Q: The target is the bacterial large ribosomal subunit protein uL22: MEIKAQLNYFRVSPRKARAVAQLVVGLPVNTAITQLTFARKRSVPALVKLLKSAIANAKNNFRLDSKNLYVKEFRIDEAPPLKRHMPRARGRATPIKKRGSHISLVLEETKPKTQEKLKNRRNKKINT

The starting binder is: DDIYYYYAKDKKGRRIRLFIRYFPKEDVYIVLLRIDDNPPLILYVADTLEEALREFEEIKRRLQ

A: Every binding outcome here is a judgment of a predicted structure's interface, so both structures and outcomes are computed rather than measured.

Q: What do P39A, P40L and L43F do in the binder?

A: Predicted binding is unchanged, so the parent sequence stays. The loop prolines give up their packing against target T31 and Q35 and a backbone hydrogen bond to Q35. On the neighboring strand, F43 keeps its backbone bond to target R40 and adds contact with target F38, which may offset those losses.

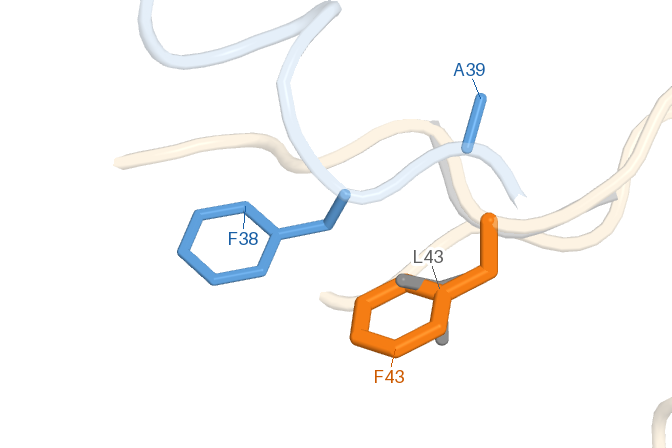
L43F beside target F38 and A39, with the old side chain gray, the new one orange and target residues blue. The close-ups each come from a single predicted structure, whose polar contacts are dashed; the description keeps to bonds found in a majority of the models.

Q: What about E26Y, P39Q and L41V?

A: Predicted binding is reduced, and the variant is dropped. In its loop, Y26 keeps the backbone bond to target R15 but loses glutamate's hydrogen bond to target Q22, along with a charge suited to the nearby arginines. Q39 and V41 lose target T31 and T34, respectively, so the cost may be shared.

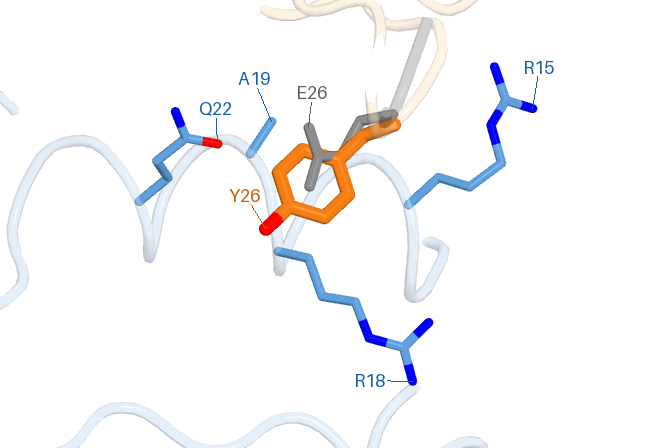
E26Y with target R15, R18, A19 and Q22.

Q: And F23W, P39R, L43V and E55P?

A: This variant is predicted to bind far more weakly, with no reliable placement on the target. In the parent sequence, F23 lies against target A19, Q22 and L23, where tryptophan may be too bulky. E55P also removes a salt bridge partner for target R40 and could disrupt the binder's helix.

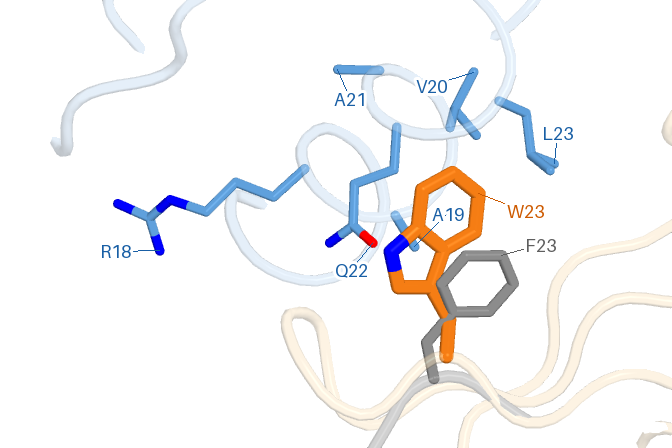
F23W, overlaid on the earlier design's pose, near target A19, Q22 and L23.

Q: How do K11Y, R14K, L33F and I35V fare?

A: They are predicted to be tolerated, but are not kept. These loop and strand positions make no lasting contact with the target before or after, which probably explains the lack of effect.

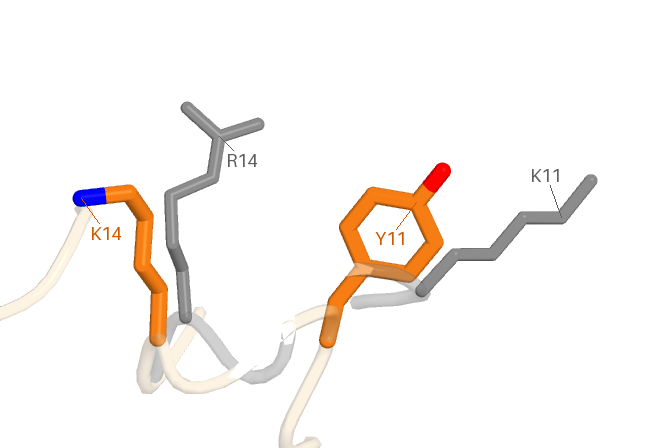
R14K and K11Y, with no target residue near enough to draw.

Q: What follows from D27E, L41D, I42M and Y44T?

A: Predicted binding is greatly reduced, and the binding mode becomes uncertain. Three substitutions fall on the binder strand that pairs with the target's backbone. L41D may be especially costly, putting a charge where leucine meets target T34 and F38, but no substitution is isolated.

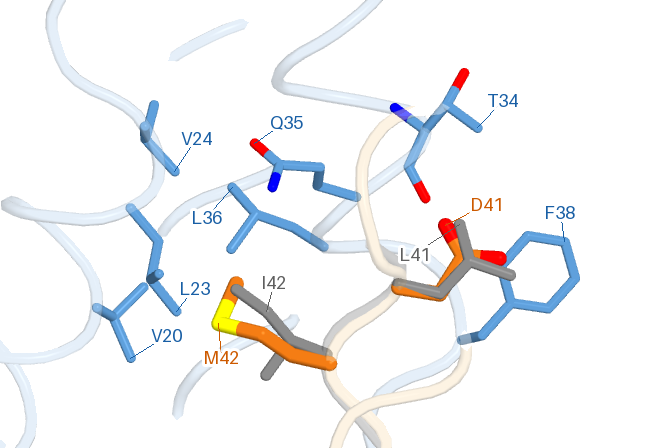
I42M and L41D, overlaid on the earlier design's pose, near target L23, T34, Q35 and F38.

Q: What happens with D1S, L43I and Y44D?

A: Predicted binding is improved, and this becomes the parent sequence. I43 keeps the backbone bond to target R40 and now also packs against it, a contact that position 44 gives up. Neither S1 nor D44 touches the target consistently. Isoleucine's preference for strands and aspartate's charge near a basic surface could both help.

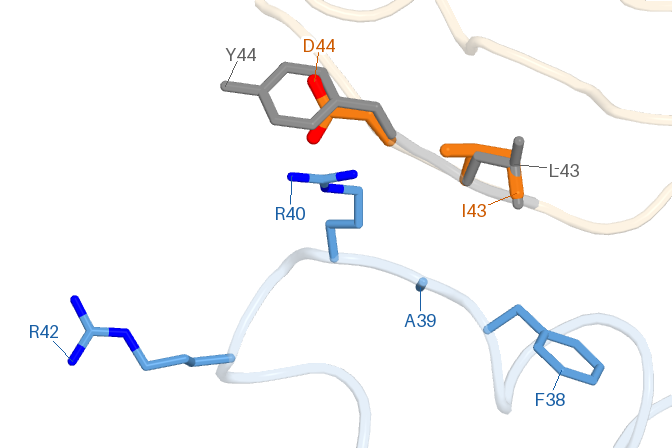
L43I and Y44D with target F38, A39, R40 and R42.

Q: What about F23W, E26D, P40G and E58R?

A: The set is predicted to be severely damaging, leaving no dependable model of the complex. Tryptophan again replaces F23, the shorter D26 may not reach target Q22, and glycine could loosen the loop. Binder E58, a helix residue that forms a salt bridge with target R40 in the parent sequence, also reverses charge. Their effects cannot be separated.

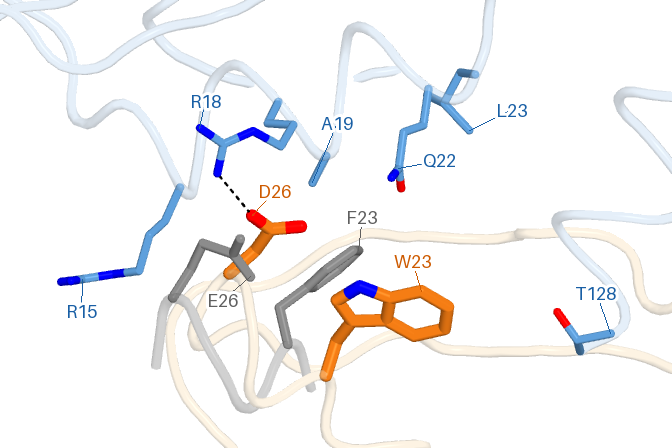
E26D and F23W near target R15, R18, A19, Q22 and L23.

Q: And F23L, P40R, L41A and E58H?

A: The variant is predicted to bind much more weakly. Leucine at binder position 23 reaches only target A19, whereas phenylalanine also covers Q22 and L23. Binder A41 loses target T34, and the hydrogen bonds from positions 26 and 40 disappear, as does the salt bridge from 58. The interface seems to thin at several places together.

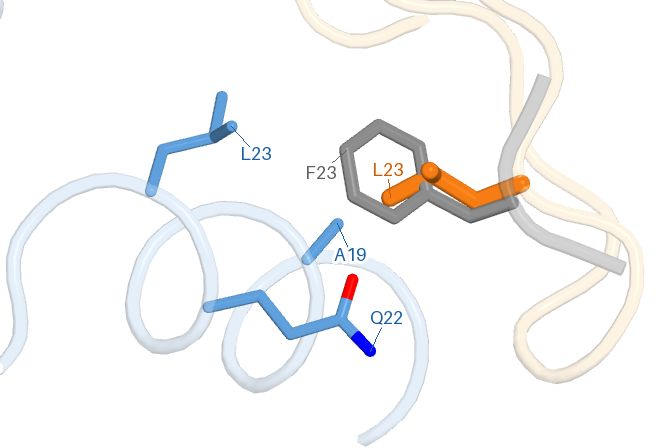
F23L with target A19, Q22 and L23.

Q: What do L41A, I42P and E58R do?

A: Predicted binding is unchanged, and the parent sequence stands. Proline has no backbone NH, and binder P42 loses the bond to target Q35 while keeping the one to target A39. Bonds to target R40 go too. However, P42 packs against target L23 and L36, A41 still meets target F38, and binder P39 takes over a bond to Q35 from P40, perhaps compensating.

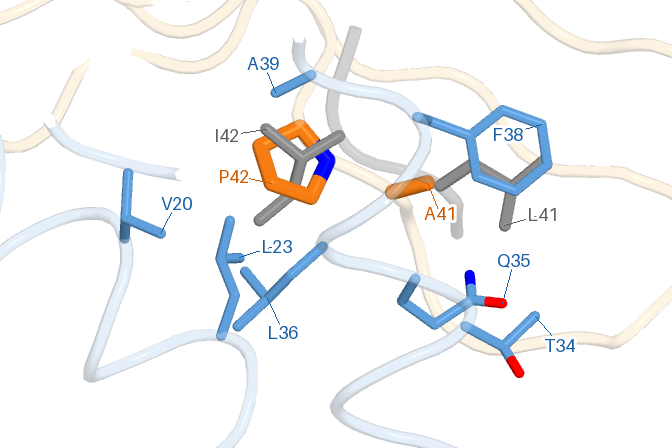
I42P and L41A with target L23, Q35, L36, F38 and A39.

Q: How about R21V, I42T and V45Y?

A: Predicted binding is sharply reduced, with no trustworthy docking arrangement. Binder R21 only grazes the target in the parent sequence. Threonine brings a hydroxyl to the nonpolar contact with target L23, and tyrosine may crowd the spot where binder V45 meets target K16.

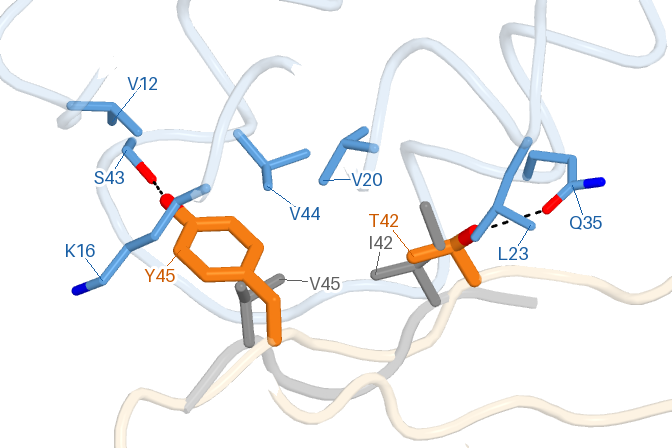
I42T and V45Y near target K16, V20, L23 and Q35.

Q: What comes of F23S, E26Q and E58Q?

A: They are predicted to be damaging. Serine only brushes target A19, leaving the ring's other contacts unfilled. Q26 loses the hydrogen bond to target Q22, and neutral Q58 loses the salt bridge to target R40.

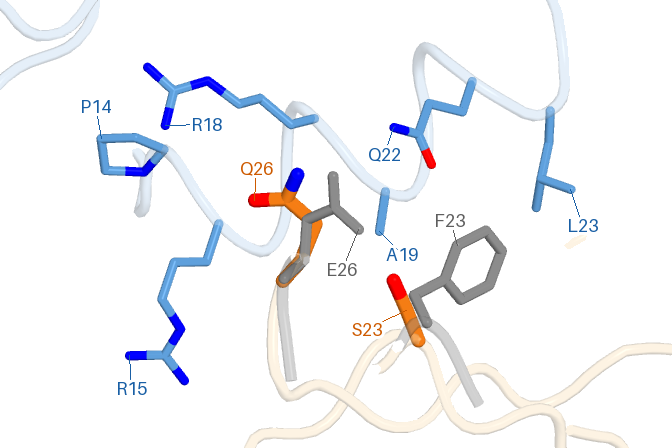
E26Q and F23S with target R15, R18, A19, Q22 and L23.

Q: And E26M, L32I and L41Y?

A: Predicted binding is heavily reduced. M26 keeps the packing and backbone bond but has no polar group for target Q22. Y41 retains leucine's partners, and I32 contacts target I126 instead of skimming L23. Binder F23 also loses target A19, and E58 its salt bridge, though these changes only partly explain so large a drop.

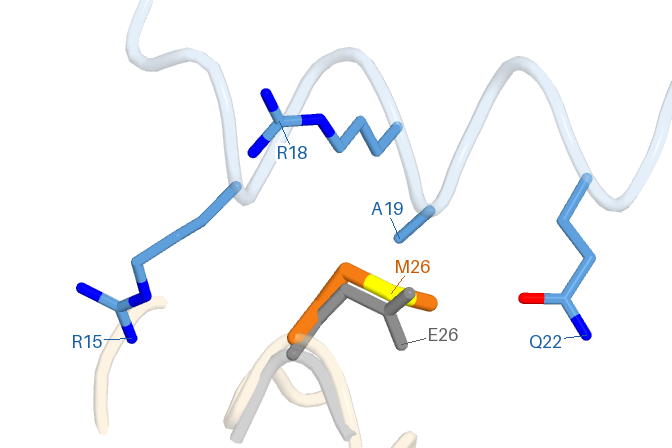
E26M with target R15, R18, A19 and Q22.

Q: What about L32Y, I42S and E58D?

A: This variant is predicted to bind far more weakly, and its position on the target is unresolved. As with threonine, a polar residue at 42 probably suits target L23 poorly. The larger Y32 and shorter D58 may contribute.

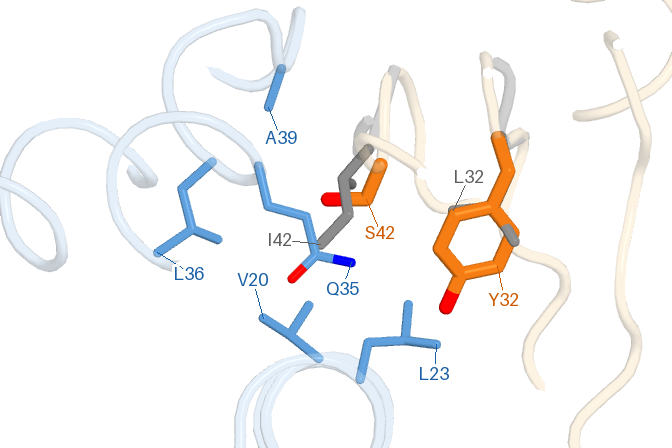
I42S and L32Y, overlaid on the earlier design's pose, near target V20, L23, Q35 and L36.

Q: How do I30V, P39A and A46L fare?

A: They are predicted to be advantageous, and all enter the parent sequence. On its strand, V30 keeps target L23 but releases A19 and V20. Binder A39 trades target T31 for Q35, and L46 lightly touches target K16. The gain may come from target K41, which now forms a salt bridge with binder D44 and a backbone hydrogen bond with V45.

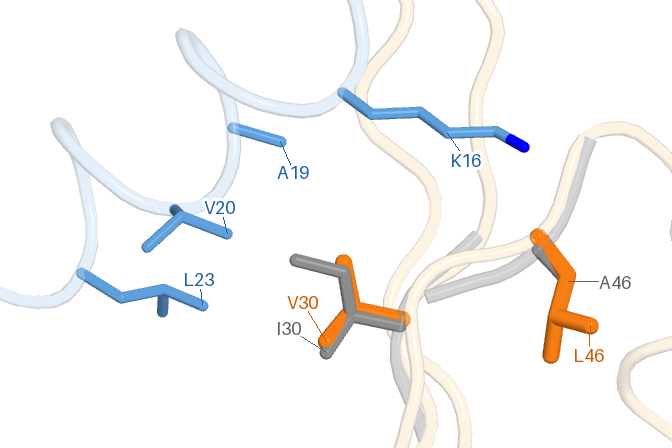
I30V and A46L with target K16, A19, V20 and L23.

Q: What happens with R21E, A39P and E58R?

A: Predicted binding is reduced, so none is kept. R58 replaces the salt bridge to target R40 with packing between like charges, and binder I43 loses its packing there. The restored proline adds target T31, and E21 contacts target I126. Repulsion is a possible cost, but E58R also appears in an earlier tolerated variant.

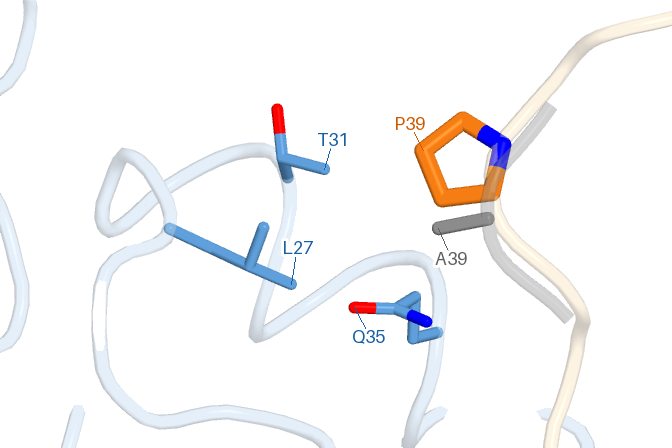
A39P with target L27, T31 and Q35.

Q: And I3L, K25R, V30A and E58R?

A: The variant is predicted to bind more tightly and becomes the parent sequence. L3 and R25 make no persistent target contact. A30 withdraws from target L23, while binder L32 now packs there. R58 again lies against target R40, but binder R62 no longer brings its own positive charge close. Given E58R's mixed history, repacking around target L23 may matter more, though the contacts do not settle this.

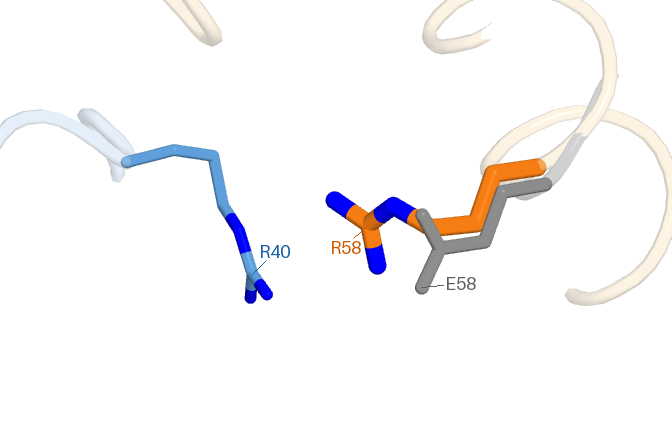
E58R beside target R40.

Q: Which design is best overall?

A: This last parent sequence, whose predicted binding is greatly improved over the start, with a confidently modelled interface: SDLYYYYAKDKKGRRIRLFIRYFPREDVYAVLLRIDDNAPLIIDVLDTLEEALREFERIKRRLQ

It carries D1S, I3L, K25R, I30A, P39A, L43I, Y44D, A46L and E58R.

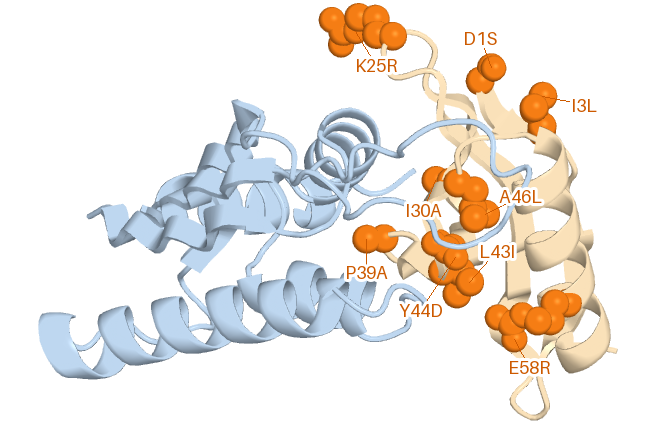
The final complex, with the target pale blue, the binder pale orange and side chains differing from the start as orange spheres.

Q: What does this target want from a binder?

A: The predictions favor a binder strand, around positions 41 to 45, whose backbone bonds to target Q35, A39, R40 and K41. They favor nonpolar side chains at 41 against target F38, at 32 and 42 against target L23, and at 43 along target R40. Binder F23 covers target A19, Q22 and L23, E26 bonds to target R15 and Q22, and aspartates at 44 and 47 pair with target K41 and K16. Position 30 can be small, and 58 need not be acidic.

Every variant that replaces F23 or E26, or puts serine or threonine at 42 or aspartate at 41, is predicted to bind more weakly. Those changes look best avoided, although each comes bundled with others.